Side-chain swaps in a nanobody designed against CusR

The target was the DNA-binding transcriptional activator CusR from Pseudomonadota.

Target sequence, possibly a single domain: MTRGATRITLTSKEFTLLEFFLRHQGEVLPRSLIASQVWDMNFDSDTNAIDVAVKRLRAKIDNDFEPKLIQTVRGVGYMLEVPDGR

Starting nanobody, numbered sequentially and not by an antibody scheme: QVQLQESGGGLVQAGDSLRLSCTTSGSGFRDYDYGWFRQAPGEEREFGASISTGGSTEYADSVKGRFTISRDNAKNTVYLQMNSLKAEDTAVYYCAAELSLPNLGLLIVGYWGQGTQVTVSS

Structure prediction before any mutation:
Amino acid sequence: MTRGATRITLTSKEFTLLEFFLRHQGEVLPRSLIASQVWDMNFDSDTNAIDVAVKRLRAKIDNDFEPKLIQTVRGVGYMLEVPDGR
Amino acid sequence: QVQLQESGGGLVQAGDSLRLSCTTSGSGFRDYDYGWFRQAPGEEREFGASISTGGSTEYADSVKGRFTISRDNAKNTVYLQMNSLKAEDTAVYYCAAELSLPNLGLLIVGYWGQGTQVTVSS
């Protein structure tokens, strides 16, 4: 707020997911790893909970902003990557 | 991640003071900014005060000069000292953990407490 930043409110789950991505930025995180570390999954029913949470997170921090931070790695999972400084 | 628990709310008279506490559990207390937000019945949750990891503070105009936010890193606790309370300060007060992403221009508010009721009778 006072630093000119946009304040964005997440749910606790969305926030935990974002922190996990930031801790592993630049790393492709398989959906199974996200499930175990963020959801403490005890059943292999990754039907859409992770994908829904990522979609909601993108809507809040990514869809209306550039550069895009969260990338889908098809068949594997997701990666958060800070803008490329080539 | 941190879990947050507010305490110290209650019923007071206009002109009184109250001190709210937000005790954290889990790891990483020092890694977050913290804020106090409030929500009156039928209204949207509004920003009240925040304190950065480095101790810099910010206040909404409606509370500036009356409220003081502080943090005690040794006790993993955030405080809101509320002086000269008014009826319009009646609300549920929420503590929240915030993550600053300055390279992206974002301040992310994510972990919330359950809230503590403050009622100021006139």

All structures and binding effects described here were inferred by computation, and none was measured.

The first variant put methionine in place of the nanobody's Leu104, a CDR3 residue that rested against target Leu69. Predicted binding was essentially unchanged, and the starting design remained the template, the best design so far. Methionine kept that contact and reached target Pro67 and Pro83, while binder Leu106 met target Phe65, but the wider contact brought no evident benefit.

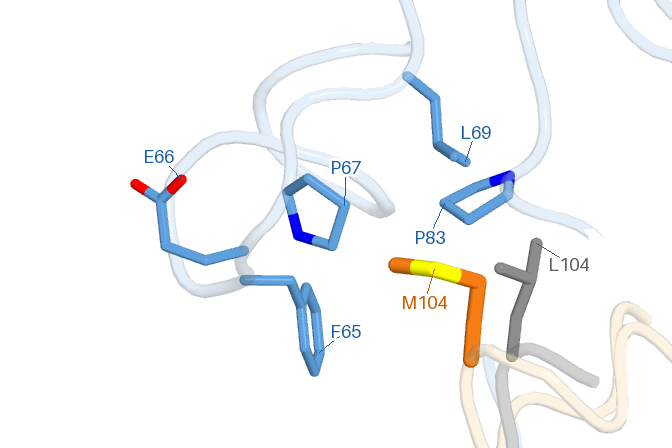
Methionine (orange) in place of Leu104 (gray), with target residues including Phe65, Pro67, Leu69 and Pro83 in blue. Only one of the repeated predictions is pictured each time, with dashes for its possible hydrogen bonds; a bond that most other predictions lack is treated as absent in the text.

Valine went in place of Gly110, a CDR3 residue that only grazed target Leu10, Thr11, Ser12 and Phe15. Predicted binding was much weaker. The complex could not be modelled with confidence, perhaps because a branched side chain crowded a spot where the backbone ran close to the target.

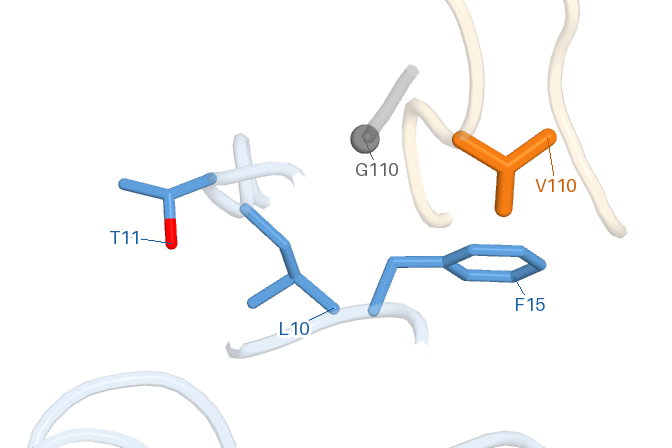
Valine in place of Gly110, with target Leu10, Thr11 and Phe15.

In CDR1, alanine was tried in place of Tyr32, which lay against target Phe15 and Glu19 and hydrogen-bonded to the latter. The swap was expected to hurt binding. No reliable pose emerged, but alanine has neither the ring nor the hydroxyl that those contacts probably required.

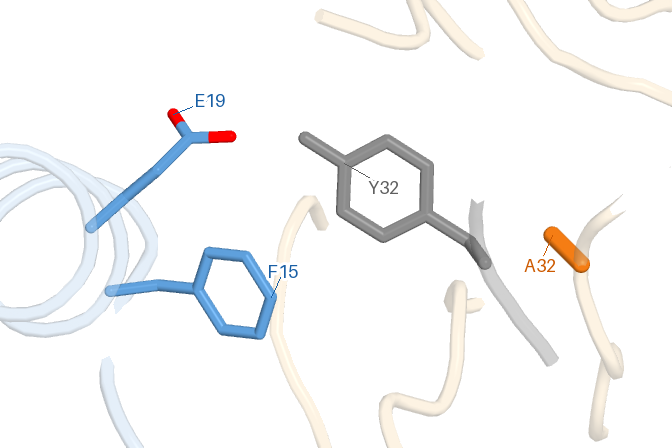
Alanine in place of Tyr32, with target Phe15 and Glu19.

One CDR3 variant combined serine in place of Gly105 with phenylalanine in place of Tyr111. The glycine shared a backbone hydrogen bond with target Thr6, and the tyrosine touched target Ser12, Phe15 and Glu19, hydrogen-bonding to Thr16 and Glu19. Together the swaps were predicted to diminish binding. The variant's placement was uncertain, and either a less flexible loop or the missing tyrosine hydroxyl could have been responsible.

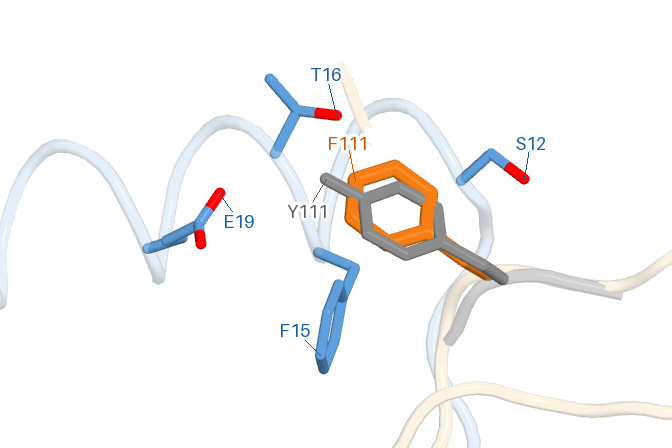
Phenylalanine in place of Tyr111, with target Ser12, Phe15, Thr16 and Glu19.

Next came arginine in place of Leu104, the CDR3 residue beside target Leu69. Predicted binding was much stronger, and this variant became the template. Arginine formed a salt bridge with target Asp62, hydrogen-bonded to the target backbone at Ile61 and Pro67, and lay against Phe65 and Leu69. Binder Leu101 and Leu106 also gained contact with target Ile61, and Leu106 with target Phe65. Since methionine here had made little difference, the gain probably came from the charged guanidinium group finding polar partners, more than from length alone.

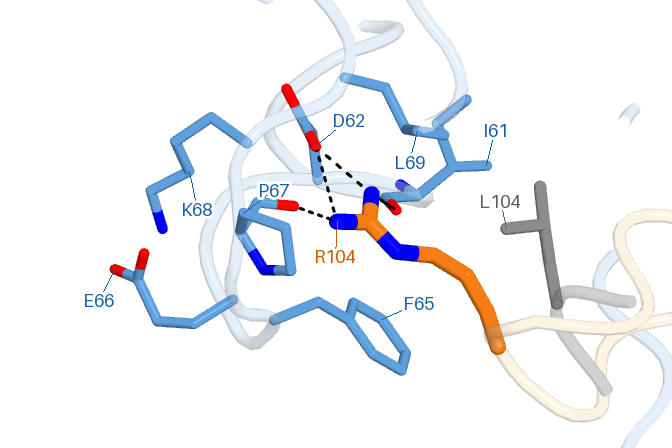
Arginine in place of Leu104, with target Ile61, Asp62, Phe65, Pro67 and Leu69.

Alanine in place of Leu107 was paired with glutamate in place of Ile108, both in CDR3. Leu107 touched target Arg7 and made backbone hydrogen bonds with Thr6 and Ile8, while Ile108 sat against target Leu10, Phe15 and Leu18. This variant was expected to be a much weaker binder, and it gave no dependable structure. Burying a charge in a hydrophobic patch was a plausible cause, though shortening Leu107 may have contributed.

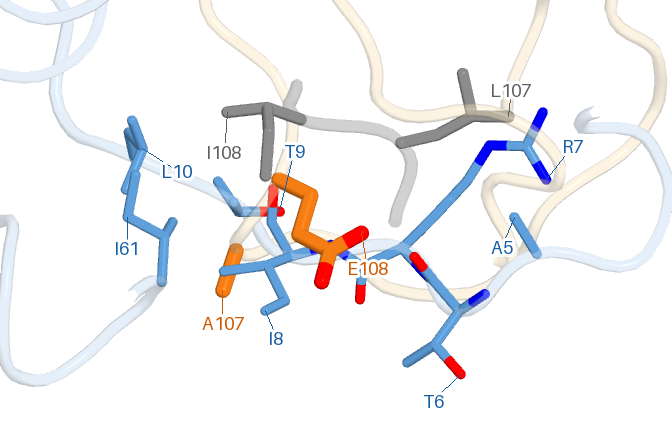
Alanine in place of Leu107 and glutamate in place of Ile108, overlaid on the template's pose, with target Thr6, Arg7, Ile8 and Leu10.

Lysine was put in place of CDR1 Asp33, which had formed a salt bridge with target Arg3 in the starting design but had no stable contact in the current template. Predicted binding was weaker. The lysine ended up near target Arg7, suggesting repulsion between the positive charges.

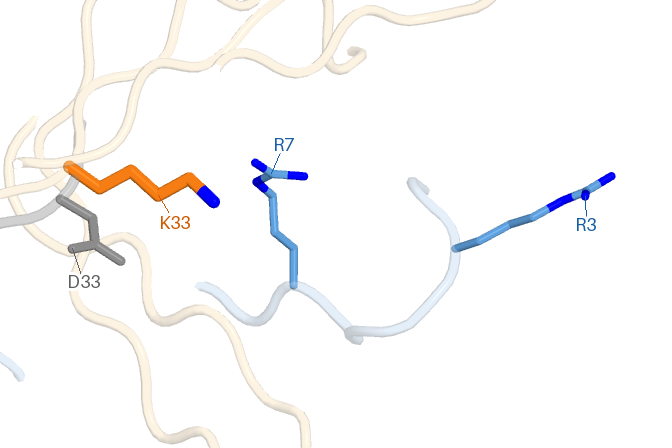
Lysine in place of Asp33, with target Arg3 and Arg7.

Another variant carried glutamine in place of Arg104, the partner of target Asp62, and threonine in place of Ile108, which faced target Leu10, Phe15 and Leu18. The pair was predicted to diminish binding greatly. No trustworthy pose was found. Glutamine cannot form the salt bridge and threonine brings a hydroxyl to a nonpolar surface, so either swap could have been costly.

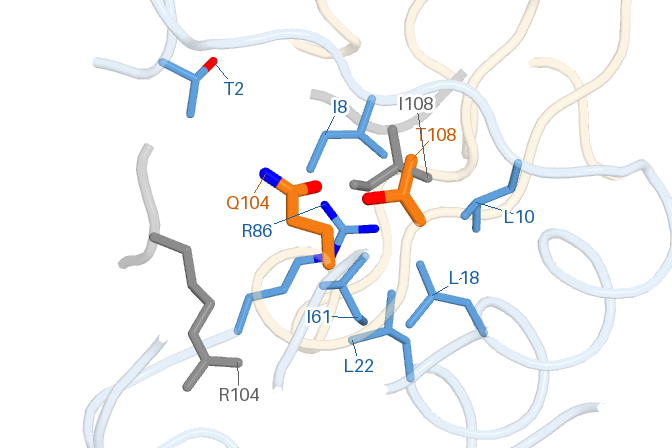
Glutamine in place of Arg104 and threonine in place of Ile108, overlaid on the template's pose, with target Ile8, Leu10, Leu18 and Ile61.

Methionine went in place of CDR3 Leu101, which touched target Leu22 and Ile61. The swap was expected neither to help nor to hurt, and it was not kept. Methionine retained only the Ile61 contact, suggesting some tolerance for a different hydrophobic shape here.

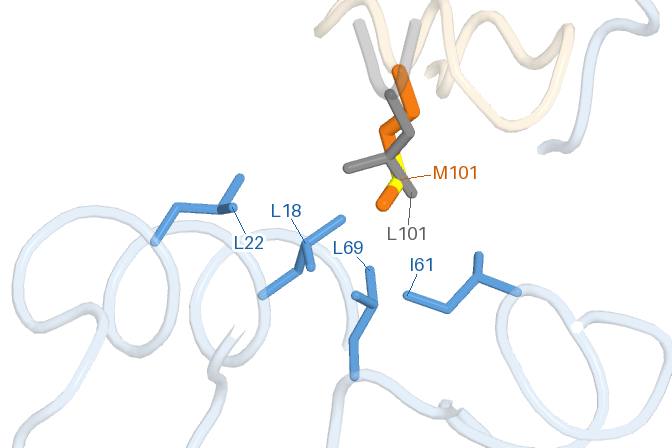
Methionine in place of Leu101, with target Leu18, Leu22, Ile61 and Leu69.

In CDR2, lysine was tried in place of Ser52, which had no consistent contact with the target. Predicted binding stayed about level, and the template kept its serine. Lysine found no lasting partner either, which probably explained the indifference.

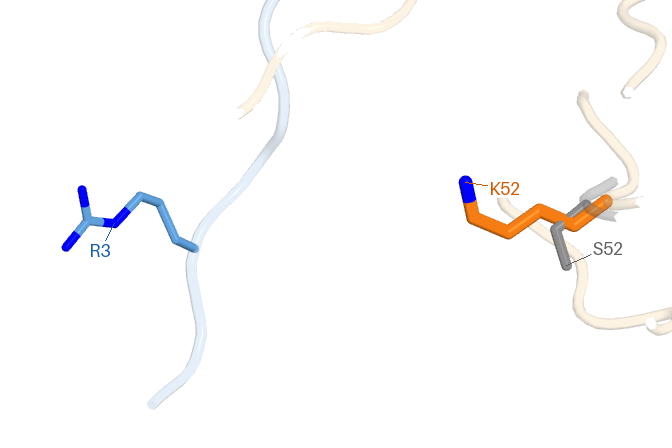
Lysine in place of Ser52, with target Arg3.

Isoleucine in place of Ser100 came with asparagine in place of Ile108. Of these CDR3 residues, the serine had no regular partner, whereas the isoleucine covered target Leu10, Phe15 and Leu18. The combination was expected to hurt binding severely, and its contacts could not be assigned reliably. A polar amide likely suited the hydrophobic patch poorly, although the swap at position 100 could not be excluded as a cause.

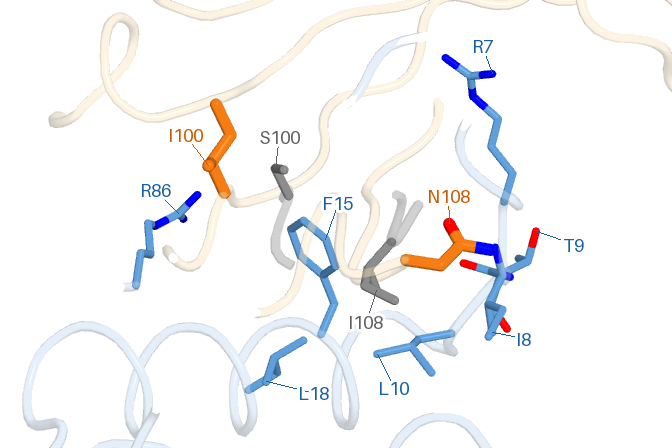
Isoleucine in place of Ser100 and asparagine in place of Ile108, overlaid on the template's pose, with target Ile8, Leu10, Phe15 and Leu18.

Valine in place of Ile108, on that same patch, was combined with isoleucine in place of Gly110, which skimmed target Leu10, Thr11, Ser12 and Phe15. Predicted binding was far weaker. Val108 touched target Ile8 and Leu10, and Ile110 met Leu10 and Phe15. Binder Glu98 and Leu99 gained contacts with target Arg7 and Leu18 respectively, but Leu99 left target Phe15, and binder Tyr32 lost its hold on target Glu19. Bulk at position 110 may have displaced these neighbors, consistent with the earlier valine there.

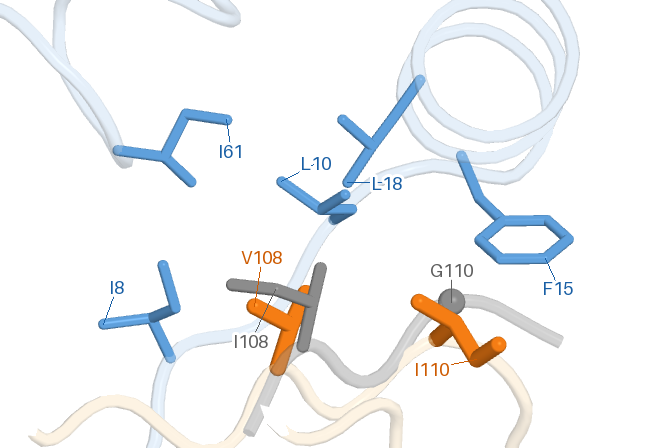
Valine in place of Ile108 and isoleucine in place of Gly110, with target Ile8, Leu10, Phe15 and Leu18.

The next CDR3 variant had valine in place of Ser100, which lacked a stable contact, and tyrosine in place of Leu106, which nestled among target Thr6, Ile8, Ile61 and Phe65. It was expected to be a weaker binder. Tyrosine kept those neighbors and hydrogen-bonded to the Ile61 backbone, while binder Leu101 reached target Leu18 and binder Pro102 reached target Val82. However, the backbone hydrogen bond between binder Gly105 and target Thr6 disappeared. The larger ring may have disturbed the backbone pairing, though neither swap was tested alone.

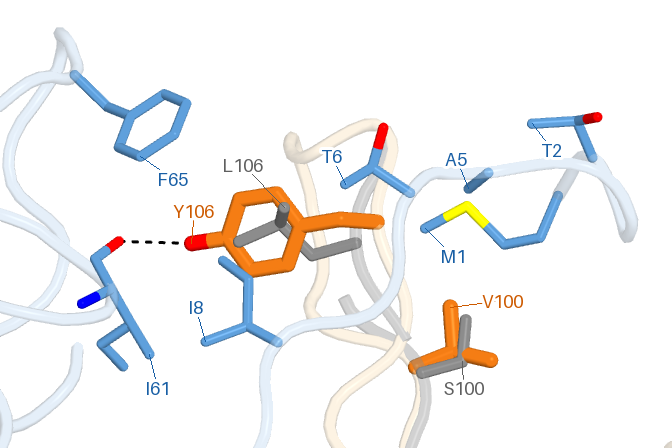
Valine in place of Ser100 and tyrosine in place of Leu106, with target Thr6, Ile8, Ile61 and Phe65.

Alanine in place of CDR2 Thr57, which had no persistent target contact, accompanied phenylalanine in place of Tyr111, which now touched target Ser12 and Phe15 and hydrogen-bonded to Thr16. Predicted binding hardly moved, and neither swap was carried forward. Phenylalanine preserved the ring contacts without the hydrogen bond, and binder Leu99 gained target Leu18 and Leu22. The hydroxyl thus seemed dispensable in this template, hinting that serine at 105 had been the burden in the earlier pairing.

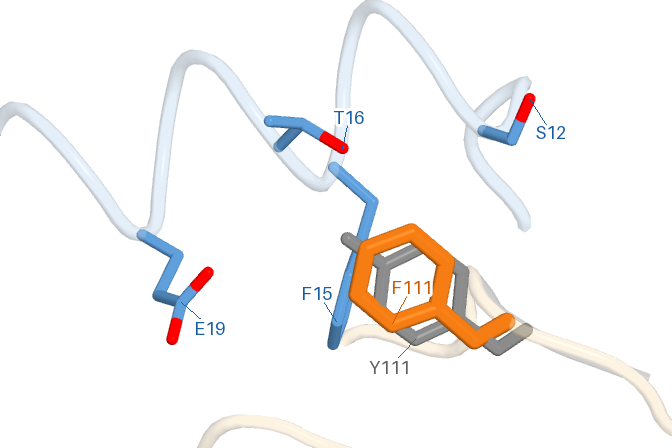
Phenylalanine in place of Tyr111, with target Ser12, Phe15, Thr16 and Glu19.

Valine in place of Asn103 was tried with alanine in place of Ile108, both in CDR3. The asparagine only brushed target Val82 and Arg86, while the isoleucine lay on target Leu10, Phe15 and Leu18. The pair was predicted to boost binding, and both swaps joined Arg104 in the template. Val103 lightly touched target Pro67, Leu69 and Val82, and Ala108 kept target Leu10 and Phe15. Binder Ala97 gained target Phe15 and binder Leu99 gained target Leu18 and Leu22, while binder Leu101 and Leu106 lost target Leu22 and Ile61 respectively. A small nonpolar residue at 108 may have let the loop settle differently, but the credit could not be assigned to either swap.

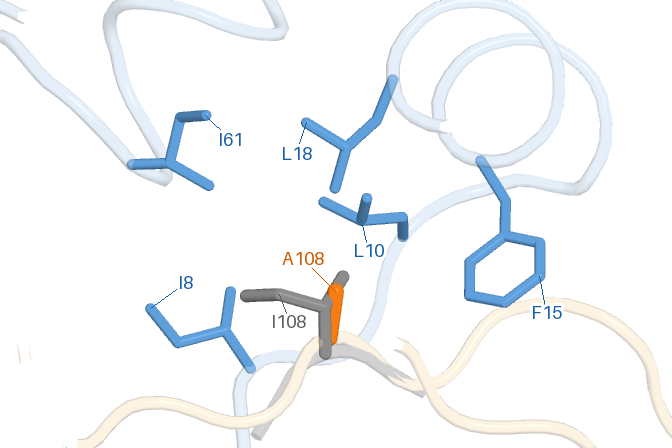
Alanine in place of Ile108, with target Ile8, Leu10, Phe15 and Leu18.

Glycine went in place of CDR3 Pro102, which in the new template rested on target Leu22, Leu69 and Val82. The result was expected to be a far weaker binder. No convincing complex was obtained, and losing the proline ring probably cost both hydrophobic contact and loop rigidity.

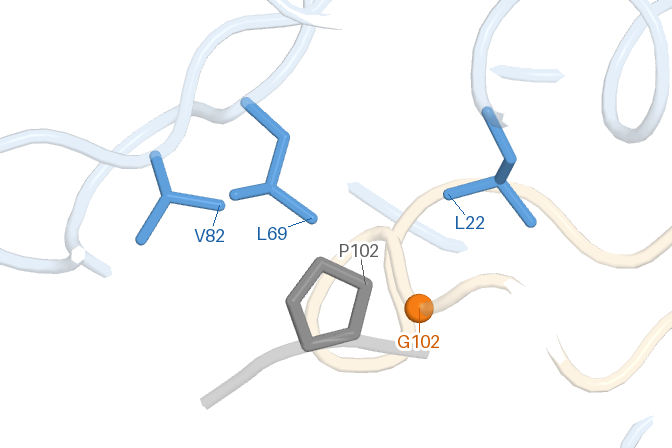
Glycine in place of Pro102, overlaid on the template's pose, with target Leu22, Leu69 and Val82.

Arginine was put in place of Thr53, a CDR2 residue with no lasting target contact. The swap was predicted to diminish binding sharply. The binding pose was left uncertain, and the template's contacts did not explain the loss.

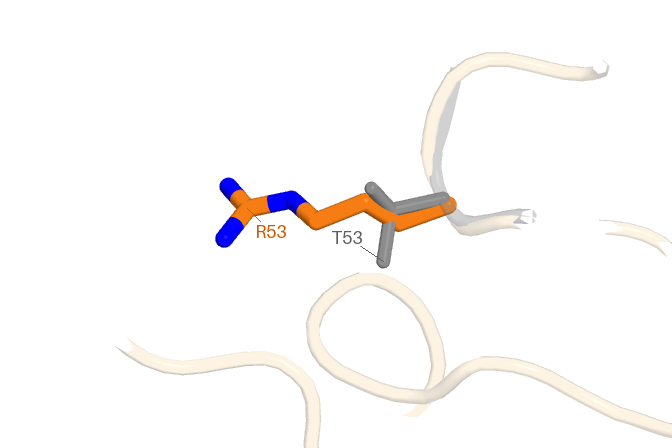
Arginine in place of Thr53, overlaid on the template's pose, with no target residue near enough to draw.

Arginine in place of Thr53 was also combined with isoleucine in place of CDR3 Val109, which touched target Arg7 and shared backbone hydrogen bonds with Ile8 and Leu10. Predicted binding was much weaker than the template's, with no credible pose. Because the arginine alone had also caused a large drop, this revealed little about isoleucine at 109.

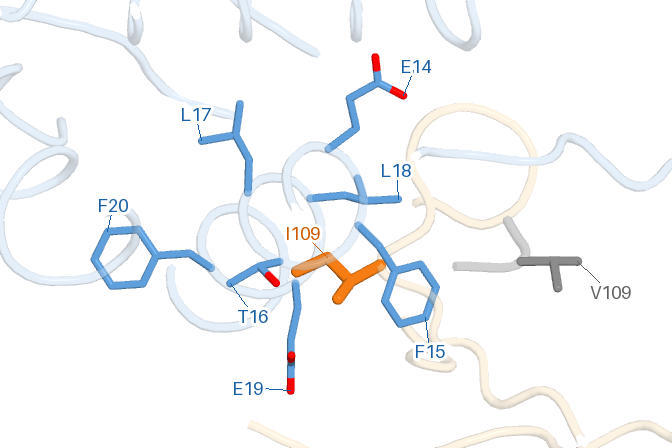
Isoleucine in place of Val109, overlaid on the template's pose, with target residues Glu14 through Phe20.

Serine was tried in place of CDR3 Ala97, which touched target Phe15. The variant was expected to bind about as well as the template and was not adopted. Serine kept the contact, probably because it was nearly as small.

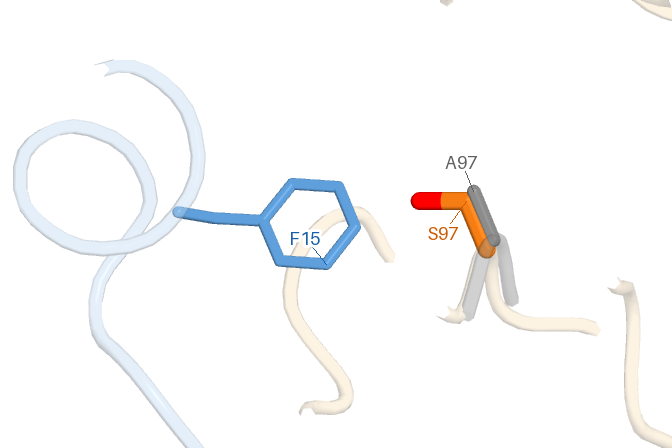
Serine in place of Ala97, with target Phe15.

The best design overall carried valine in place of Asn103, arginine in place of Leu104 and alanine in place of Ile108. Its predicted binding was much stronger than that of the starting nanobody, and its interface was modelled with moderate confidence.

Final sequence: QVQLQESGGGLVQAGDSLRLSCTTSGSGFRDYDYGWFRQAPGEEREFGASISTGGSTEYADSVKGRFTISRDNAKNTVYLQMNSLKAEDTAVYYCAAELSLPVRGLLAVGYWGQGTQVTVSS

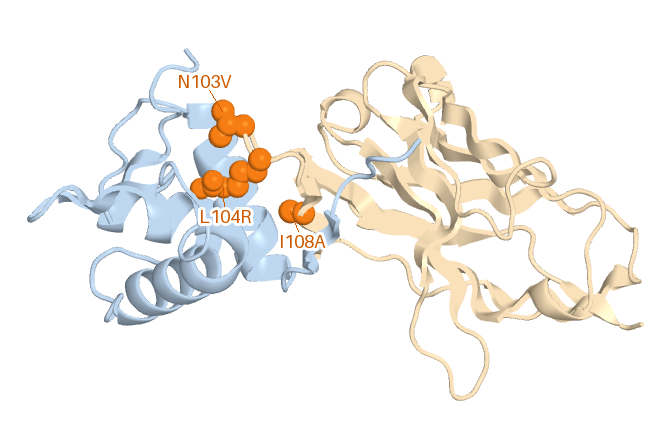
The whole final complex, with the target in pale blue, the binder in pale orange and the side chains that differ from the start as orange spheres.

Against this target, the predictions favored an interface carried mainly by CDR3. Binder Leu107 and Val109 paired their backbones with target Thr6, Ile8 and Leu10, and arginine at 104, reaching target Asp62 and the nearby backbone, gave the clearest single gain. Nonpolar side chains at binder positions 99, 101 and 106, with proline at 102, covered the target's hydrophobic surface, and alanine at 108 was favored together with valine at 103. Aromatic rings at binder positions 32 and 111 lay against target Phe15, while target Arg7 was held by binder Phe37, Phe47, Ser50 and the acidic Glu58 and Glu98.

The predictions argued against bulk in place of binder Gly110, removing the ring of Tyr32 or Pro102, lysine at 33 and arginine at 53. They also disfavored polar or charged residues at 108, serine at 105 and tyrosine at 106, though that evidence came only from paired swaps.